# Designing a nanobody against hydroxymethylpyrimidine/phosphomethylpyrimidine kinase

Our target was hydroxymethylpyrimidine/phosphomethylpyrimidine kinase: MVHKALTIAGSDSGGGAGIQADLKTFQECHVYGMSAITAVTAQNTKGVQAVYPLSASVVLEQLTSVAEDLPPQAVKTGMLVNDEIIASVADFANSSGWEKLIVDPVMIAKGGASLLEDNSIETLINRLIPVAYVITPNIPEAEALTKREIRNVDDCRKAAEDLYMMGAKHVIIKGGHQSQSQSSYATDILYDGKEFYEFTSPRVSTPHTHGTGCTFSAVITAELAKGNTVFDSVQTAKEFITAAISHSLGIGSGHGPTNHWAYHEGVKI

We began with this nanobody, numbered sequentially along its chain: QVQLQESGGGLVQAGGSLRLSCAASGNIDKIFVMGWYRQAPGKEREFVAAINRRGRTLYADSVKGRFTISRDNAKNTVYLQMNSLKPEDTAVYYCASLFFDYWGQGTQVTVSS

Co-folded model of the target and the binder:
């Protein structure tokens, strides 16, 4: 049986993030990848030069076409742009019975500009998180969603409990235990409503980290589409990302993309 | 856009029980998670318990095993059953919509020794 995954996100013309990174990830994970585009960006390794949002009706037409003929086993959301698209995607996912919805709650563009206003954060909380199978915030995103300052692992656990109470079935907080000093390890936390799990990997120093958030959630989506557990899917995503940033492609003159081939090719690149 | 009305507070002897109610009205999306905080004189407001529309609950350690939160979704009403009350449970109890900063007016609970 061919497993199928859908990414609902923006298009990155530079290929390093967005639906482009997600489709590359699905391919490397041996999952048939599909996309629904929420915005077209003019983007390269130096930044985002323009953003062209699509209407919610255009996004829904894509979702309808996919759901009618090519029902996905798992669905990921990335950049959703605005309140109208967030609400429309959430309503569609709920009415379609999409059980494995992986929400990457993207809030800030590369370069620091907010992609979501306070009203959009409320819409994420009100509409999308309640139907999430997994949510994958980084620390700043978890702080924005929960209105908690996260300074240590205990704060991170409390934030994970909040997100679980908001309706997510599994909560993954990336960088969930960071010391104030430079640590040689990066730690993520998984909360499933009963237990906390920690996933630790060596910290990799590189400027070529464009698309790591997108790729992390995309690996989880692909592994869940294949029927793997959330726990095992996070482990695979950590390994995939560590390989991808450790053996970067070194292309472009700005912050370059990760190497989506690296996980399966090992270190021979 | 959300109104919260508490009831059921009062005076009770140590070891006794009370049941608080909180009726919510307004934007149903903003009452998905509801719960209780309390504030004793001279102390900061502290979390007590929460429940979401699907019945998931969360309790502060100080009340686990003694307090039970429940809700009636048809009435948009949340209940806090408080058993084995102690003098340190004396506080004003506030109903809240936990992630949207809506609060009730508070109801006094006094536990005499």
């Amino acid at each position: 049986m061919v497993h199928k995954a859908l990414t609902i996100a923006g298009s990155d013309s530079g290929g390093g993030a967005g639906i482009q990174a997600d489709l590359k990830t699905f391919q490397e994970c041996h999952v048939y990848g599909m996309s629904a585009i929420t915005a077209v960006t003019a983007q390269n390794t130096k930044g985002v030069q323009a953003v062209y949002p699509l209407s919610a009706s255009v996004v829904l037409e894509q979702l309808t076409s996919v759901a009618e003929d090519l029902p996905p086993q798992a669905v990921k959301t990335g950049m959703l742009v605005n309140d109208e698209i967030i609400a429309s995607v959430a309503d569609f996912a709920n009415s379609s019975g999409w059980e494995k919805l992986i929400v990457d709650p993207v809030m800030i563009a590369k370069g620091g500009a907010s992609l979501l206003e306070d009203n959009s954060i409320e819409t994420l909380i009100n509409r999308l998180i309640p139907v999430a199978y997994v949510i994958t915030p980084n620390i700043p995103e978890a702080e924005a969603l929960t209105k908690r300052e996260i300074r240590n692992v205990d704060d991170c656990r409390k934030a994970a409990e909040d997100l679980y109470m908001m309706g997510a079935k599994h909560v993954i907080i990336k960088g969930g235990h960071q010391s104030q000093s430079q640590s040689s390890y990066a730690t993520d936390i998984l909360y499933d409503g009963k237990e906390f799990y920690e996933f630790t990997s060596p910290r990799v120093s590189t400027p070529h980290t464009h698309g790591t958030g997108c790729t992390f959630s995309a690996v989880i989506t692909a592994e869940l589409a294949k029927g793997n557990t959330v726990f095992d899917s996070v482990q695979t995503a950590k390994e995939f990302i560590t390989a991808a940033i450790s053996h970067s492609l070194g292309i472009g003159s700005g912050h370059g993309p990760t190497n989506h081939w690296a996980y399966h090719e090992g270190v021979k690149i | 856009q959300v109104q919260l009305q508490e009831s059921g507070g009062g005076l009770v002897q140590a070891g006794g029980s009370l049941r608080l109610s909180c009726a919510a009205s307004g934007n149903i999306d903003k009452i998905f998670v509801m719960g209780w905080y309390r504030q004793a004189p001279g102390k900061e407001r502290e979390f007590v318990a929460a429940i979401n529309r699907r019945g998931r609950t969360l309790y502060a350690d100080s009340v686990k095993g003694r307090f039970t939160i429940s809700r009636d979704n048809a009435k948009n009403t949340v209940y806090l059953q408080m058993n084995s009350l102690k003098p340190e449970d004396t506080a004003v109890y506030y109903c809240a919509s936990l992630f949207f900063d809506y609060w009730g007016q508070g109801t006094q609970v006094t536990v005499s020794s």

Every structure and every verdict on binding here came from prediction, and nothing was measured.

## 1. F99H+F100V

Let's begin in the binder's CDR3. Phe99 rested against the target's Asp162 and Met166, and Phe100 against its Glu122, Ile125 and Asn126. With F99H+F100V, the candidate ranked worse than the template, our best design so far. It had no reliable pose, perhaps because the smaller side chains covered less of these helices.

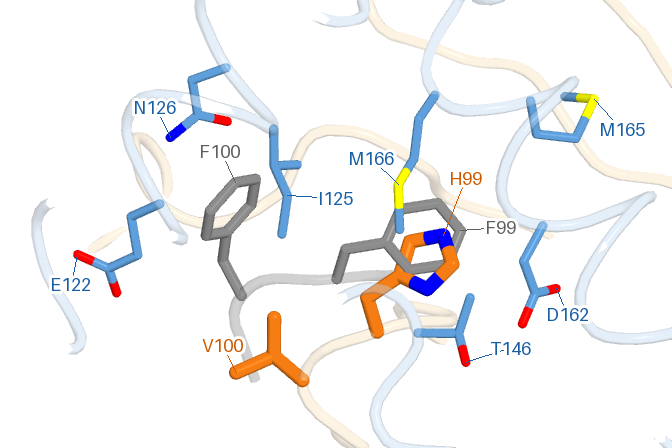
F99H+F100V near Glu122, Ile125, Asn126, Asp162 and Met166, with old side chains gray, new ones orange and target residues blue. The close-ups each come from a single predicted structure, whose polar contacts are dashed; the description keeps to bonds found in a majority of the models.

## 2. N52A+R56G+L58F

Now to CDR2. Asn52 hydrogen-bonded to the backbone of the target's Met165. Arg56 bonded to the backbone of its Tyr164 and Ala168 and leaned on Tyr164, while Leu58 touched its Glu161 and Met165. The predicted effect was strongly negative, and the pose became uncertain. Alanine and glycine have no side-chain donors, so lost hydrogen bonds were a plausible cause.

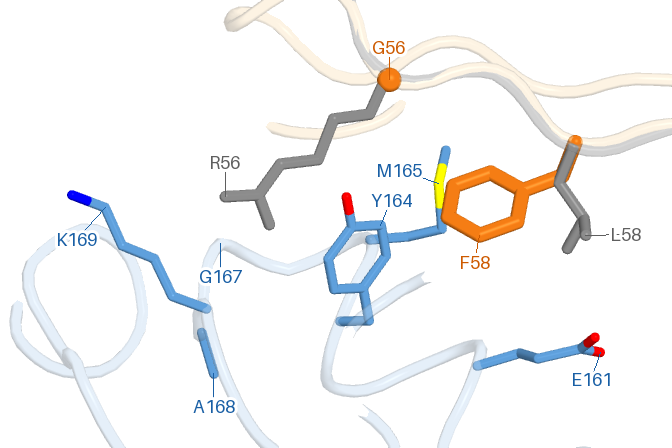
R56G and L58F, laid onto the earlier pose, near Glu161, Tyr164, Met165 and Ala168.

## 3. R54Y+L58Y

This candidate put tyrosine in place of Arg54, which bonded to the backbone of the target's Pro130, and of Leu58, beside the target's Glu161 and Met165. It ranked far worse. No convincing complex emerged, so we could not tell which ring was the problem.

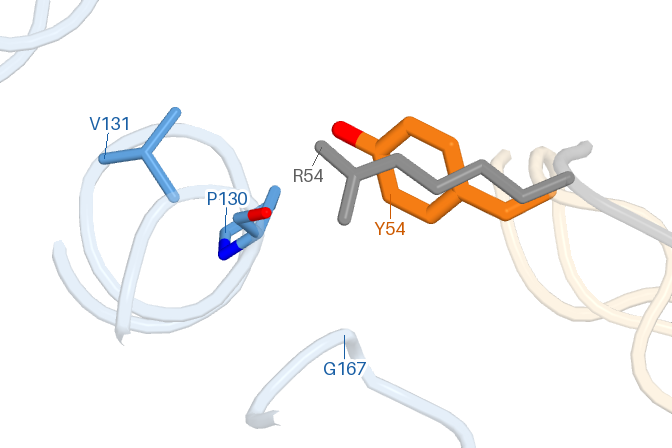
R54Y, laid onto the earlier pose, near Pro130, Val131 and Gly167.

## 4. F32W+R56Y

In CDR1, Phe32 lay on the target's Pro130 and Met166, while in CDR2, Arg56 held the backbone of the target's Tyr164 and Ala168. Enlarging the first ring and swapping the arginine for tyrosine brought a large predicted loss, with no trustworthy pose. Tryptophan may have been too bulky, and a single hydroxyl could hardly replace arginine's several donors.

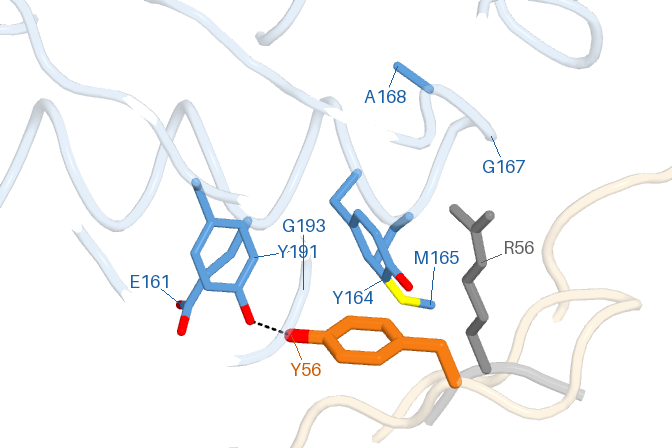
R56Y near Tyr164, Met165, Gly167 and Ala168.

## 5. R56K+L58A

What about lysine for Arg56, at the target's Tyr164 and Ala168, together with alanine for Leu58, over its Glu161 and Met165? This ranked far below the template, and its placement was unresolved. Keeping the positive charge was not enough in this pair. Arginine's branched tip may have mattered, or alanine may have left Met165 uncovered.

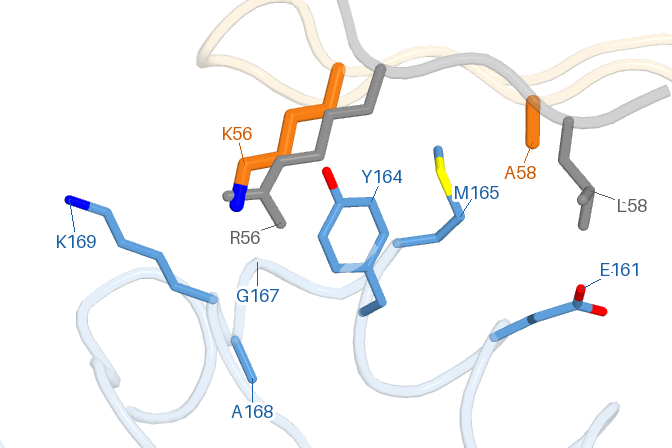
R56K+L58A near Glu161, Tyr164, Met165 and Ala168.

## 6. L58D+F99I

Here Leu58, touching the target's Glu161 and Met165, became aspartate, and Phe99, touching its Asp162 and Met166, became isoleucine. The result was a heavy predicted loss and no dependable pose. We might suspect repulsion between the new aspartate and Glu161, although the missing ring could also have contributed.

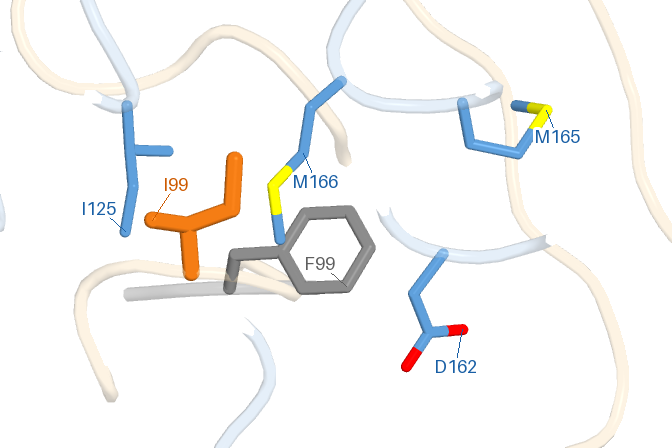
F99I near Ile125, Asp162, Met165 and Met166.

## 7. V33I+R54L+F100W

These mutations touched every CDR. Val33 sat on the target's Met165, Arg54 bonded to its Pro130 backbone, and Phe100 covered its Glu122, Ile125 and Asn126. The predicted effect was negative. The model could not place the binder with confidence, leaving the cause open, but extra hydrophobic bulk had not helped in this combination.

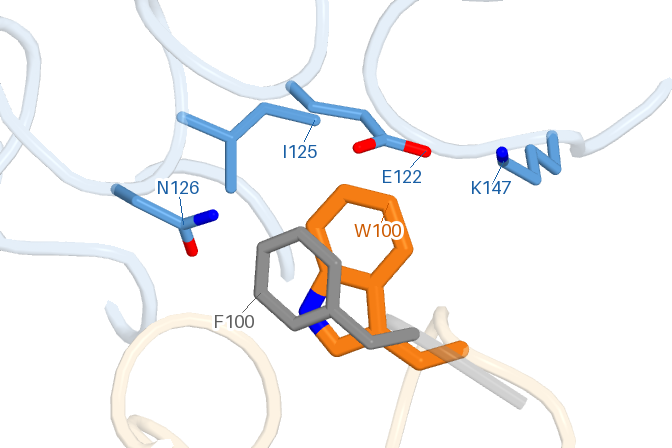
F100W near Glu122, Ile125, Asn126 and Lys147.

## 8. L58P+F99Y

Next, proline replaced Leu58, next to the target's Glu161 and Met165, and tyrosine replaced Phe99, against its Asp162 and Met166. The candidate ranked much worse and lacked a settled pose. Proline could have distorted the strand leaving CDR2, or the new hydroxyl may have found no partner.

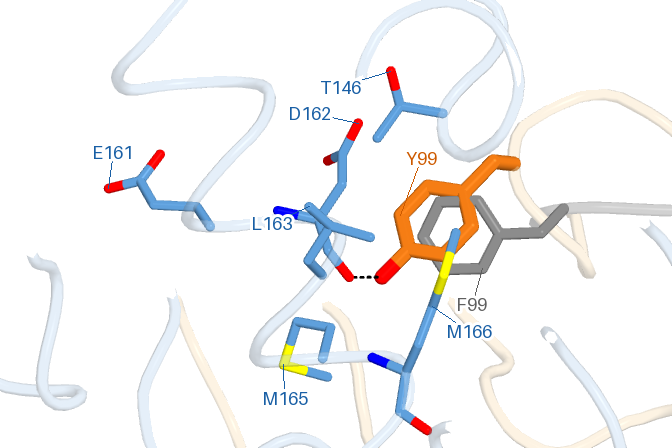
F99Y near Glu161, Asp162, Met165 and Met166.

## 9. L58I+F100V

Both of these mutations introduced side chains that branch close to the backbone. Leu58 had met the target's Glu161 and Met165, and Phe100 its Glu122, Ile125 and Asn126. A large predicted loss followed, with the binding mode in doubt. Possibly valine gave up the ring's packing without offering anything to the polar neighbors.

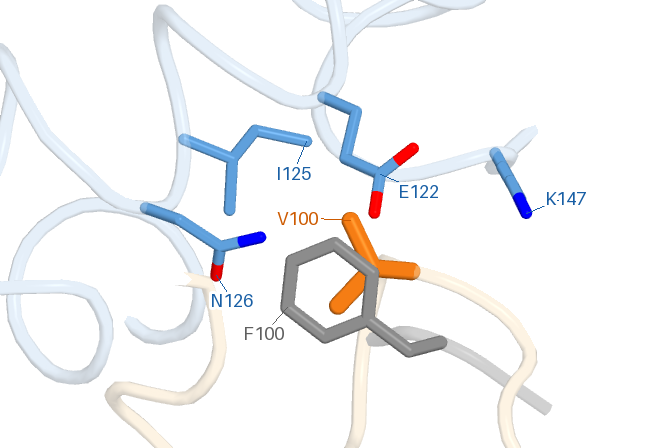
F100V near Glu122, Ile125, Asn126 and Lys147.

## 10. L58I+F100H

Take the same isoleucine at the target's Glu161 and Met165, now with histidine for Phe100, over its Glu122, Ile125 and Asn126. The predicted effect was again strongly negative, without a credible pose. The shared L58I was a suspect, but valine and histidine might each have fitted poorly too.

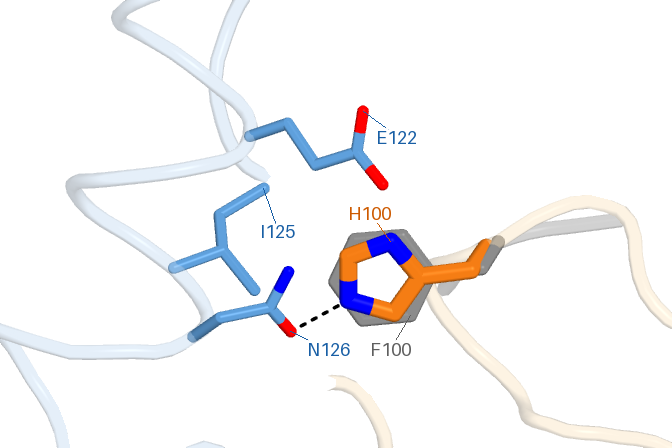
F100H near Glu122, Ile125 and Asn126.

## 11. N52V+R54Q+R56L

Back in CDR2, all three original residues bonded to the target's backbone: Asn52 at Met165, Arg54 at Pro130, and Arg56 at Tyr164 and Ala168. Their replacement ranked far worse, and no firm pose was found. Glutamine can still donate hydrogen bonds, whereas valine and leucine side chains cannot, which made positions 52 and 56 the likelier culprits.

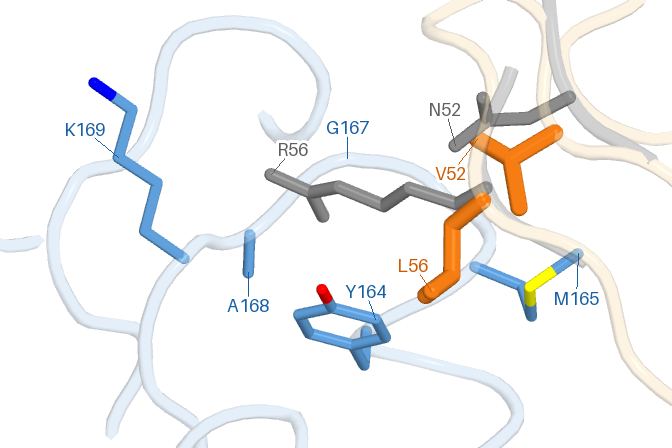
R56L and N52V, laid onto the earlier pose, near Tyr164, Met165 and Ala168.

## 12. F32R+I51L+F99Y

Phe32 and Phe99 both touched the target's Met166, with Phe32 also on its Pro130 and Phe99 on its Asp162. Ile51, in CDR2, only grazed the target's Met165. Mutating all three gave a predicted loss and an uncertain complex. A charge and a hydroxyl may have been poor company for the nonpolar Met166.

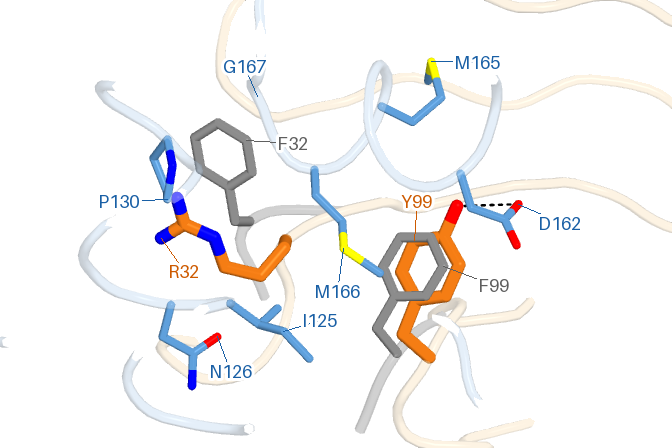
F99Y and F32R near Pro130, Asp162, Met165 and Met166.

## 13. K30L+V33T+R54D

In CDR1, Lys30 formed a salt bridge with the target's Glu122, and Val33 rested on its Met165. In CDR2, Arg54 bonded to the target's Pro130 backbone. Changing these to leucine, threonine and aspartate produced a large predicted gain, and this candidate became the template.

Look at what replaced those contacts. Leu30 lay against Glu122 and Asn126. Thr33 stayed on Met165 and added a hydrogen bond to its backbone, while Asp54 made no lasting contact. The binder's Phe32 also reached the target's Gly167, and Phe99 reached Met165. Threonine is shaped much like valine but carries a hydroxyl, so it plausibly added a bond without sacrificing fit. Still, the credit belonged to the mutations as a group.

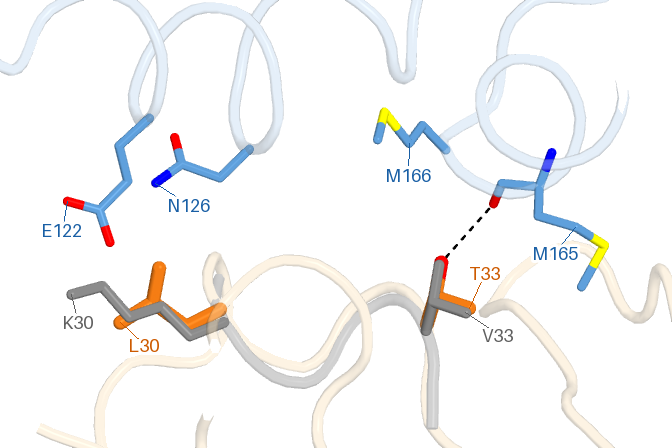
V33T and K30L near Glu122, Asn126, Met165 and Met166.

## 14. L30K+T33V+D54Q

In the new template, Leu30 touched the target's Glu122 and Asn126, Thr33 gripped its Met165, and Asp54 had no steady partner. Restoring lysine and valine, with glutamine at 54, ranked worse.

Lys30 regained the Glu122 salt bridge, and Gln54 bonded to the Pro130 backbone. However, Val33 only packed against Met165, without the hydrogen bond, and the binder's Phe99 lost touch with that methionine. This suggested that the recovered bonds were worth less than the leucine's packing and the closer hold on Met165.

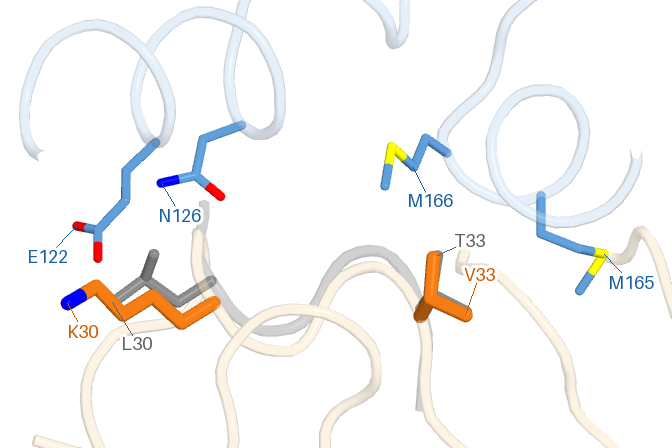
T33V and L30K near Glu122, Asn126, Met165 and Met166.

## 15. D29K+F100W

With Leu30, Thr33 and Asp54 still in the template, Asp29 in CDR1 touched the target's Asn126 and Arg127 and formed a salt bridge with the latter. Phe100 remained on the target's Glu122, Ile125 and Asn126. For D29K+F100W, the predicted effect was strongly negative, and no reliable pose remained. Lysine would have faced Arg127 with a like charge, and tryptophan may have crowded the helix.

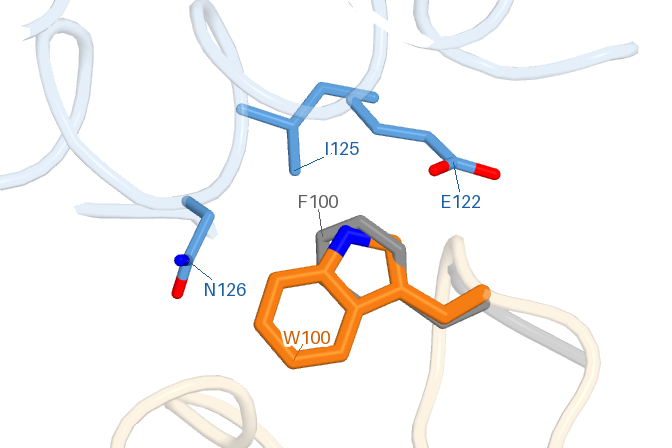
F100W near Glu122, Ile125 and Asn126.

## 16. I51P+F100V

This candidate mutated Ile51, at the fringe of the target's Met165, and Phe100, over its Glu122, Ile125 and Asn126. It ranked far worse, with no clear binding mode. So slight a contact at 51 explained little, but proline might have disrupted the strand supporting CDR2. Valine at 100, part of earlier losses too, remained a suspect.

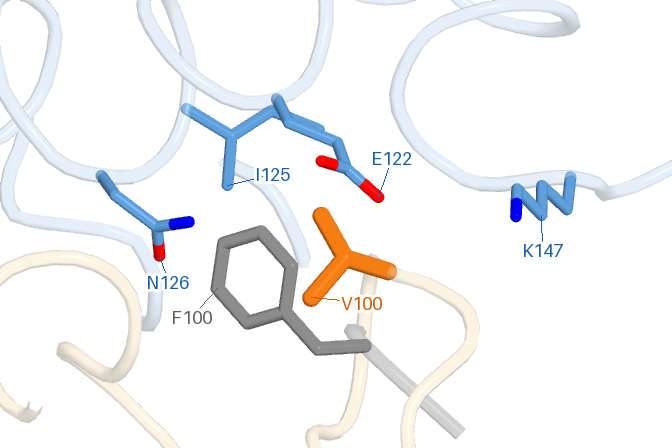
F100V near Glu122, Ile125, Asn126 and Lys147.

## 17. L58R+F100D

Here arginine replaced Leu58, which in this template rested on the target's Met165, and aspartate replaced Phe100, on its Glu122, Ile125 and Asn126. The pair gave a predicted gain and was carried forward.

Arg58 kept the Met165 contact, formed a salt bridge with the target's Asp162 and bonded to its Glu161 backbone. Asp100 hydrogen-bonded to Asn126. The binder's Leu30 and Phe32 gained backbone hydrogen bonds with Asn126 too, and Phe32 packed against it, while Asp29 let go of it.

Why might this have worked? Among the residues tried at 58, only arginine combined a long stem for Met165 with a positive tip for Asp162. Aspartate at 100, a small, charged acceptor unlike valine, histidine or tryptophan, may have let CDR1 settle around Asn126. There were possible costs, since Arg58 sat near the target's Arg148 and Asp100 near its Glu122, and neither mutation was tested alone.

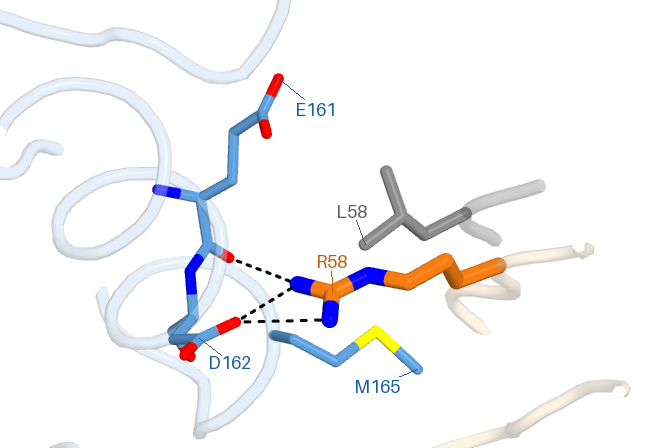
L58R near Glu161, Asp162 and Met165.

## What this target wants

The best design carried K30L+V33T+R54D+L58R+F100D. It ranked far better than the starting nanobody and had a confidently predicted interface.

Here is its sequence: QVQLQESGGGLVQAGGSLRLSCAASGNIDLIFTMGWYRQAPGKEREFVAAINRDGRTRYADSVKGRFTISRDNAKNTVYLQMNSLKPEDTAVYYCASLFDDYWGQGTQVTVSS

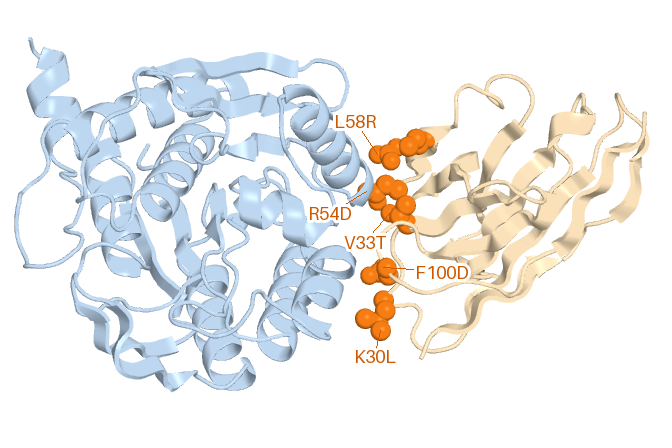
The whole final complex, with the target pale blue, the binder pale orange and side chains that differ from the start as orange spheres.

So what did the predictions favor? Around the target's Met165 and Met166, they favored nonpolar packing edged with hydrogen bonds. The binder's Phe32 and Phe99 supplied the rings, and Thr33 and Asn52 bonded to the Met165 backbone. Arg56 held the target's backbone at Tyr164, Gly167 and Ala168, where a helix gave way to a loop. Position 58 did best with a long, positive side chain reaching the target's Asp162.

On the other helix, the predictions favored leucine at 30 against the target's Glu122, aspartate at 29 beside its Arg127, and aspartate at 100 bonding to its Asn126. The binder's unmutated Tyr102 also packed against Glu122 and hydrogen-bonded to it. Position 54 needed no steady contact, and the original salt bridge from position 30 was dispensable.

Finally, the predictions argued against removing the donors at 52 and 56, replacing the rings at 32 and 99, or putting proline at 51 or 58. They also disfavored acid at 58, lysine at 29, and valine, histidine or tryptophan at 100. Because mutations always came in groups, these warnings are firmest for the combinations actually tried.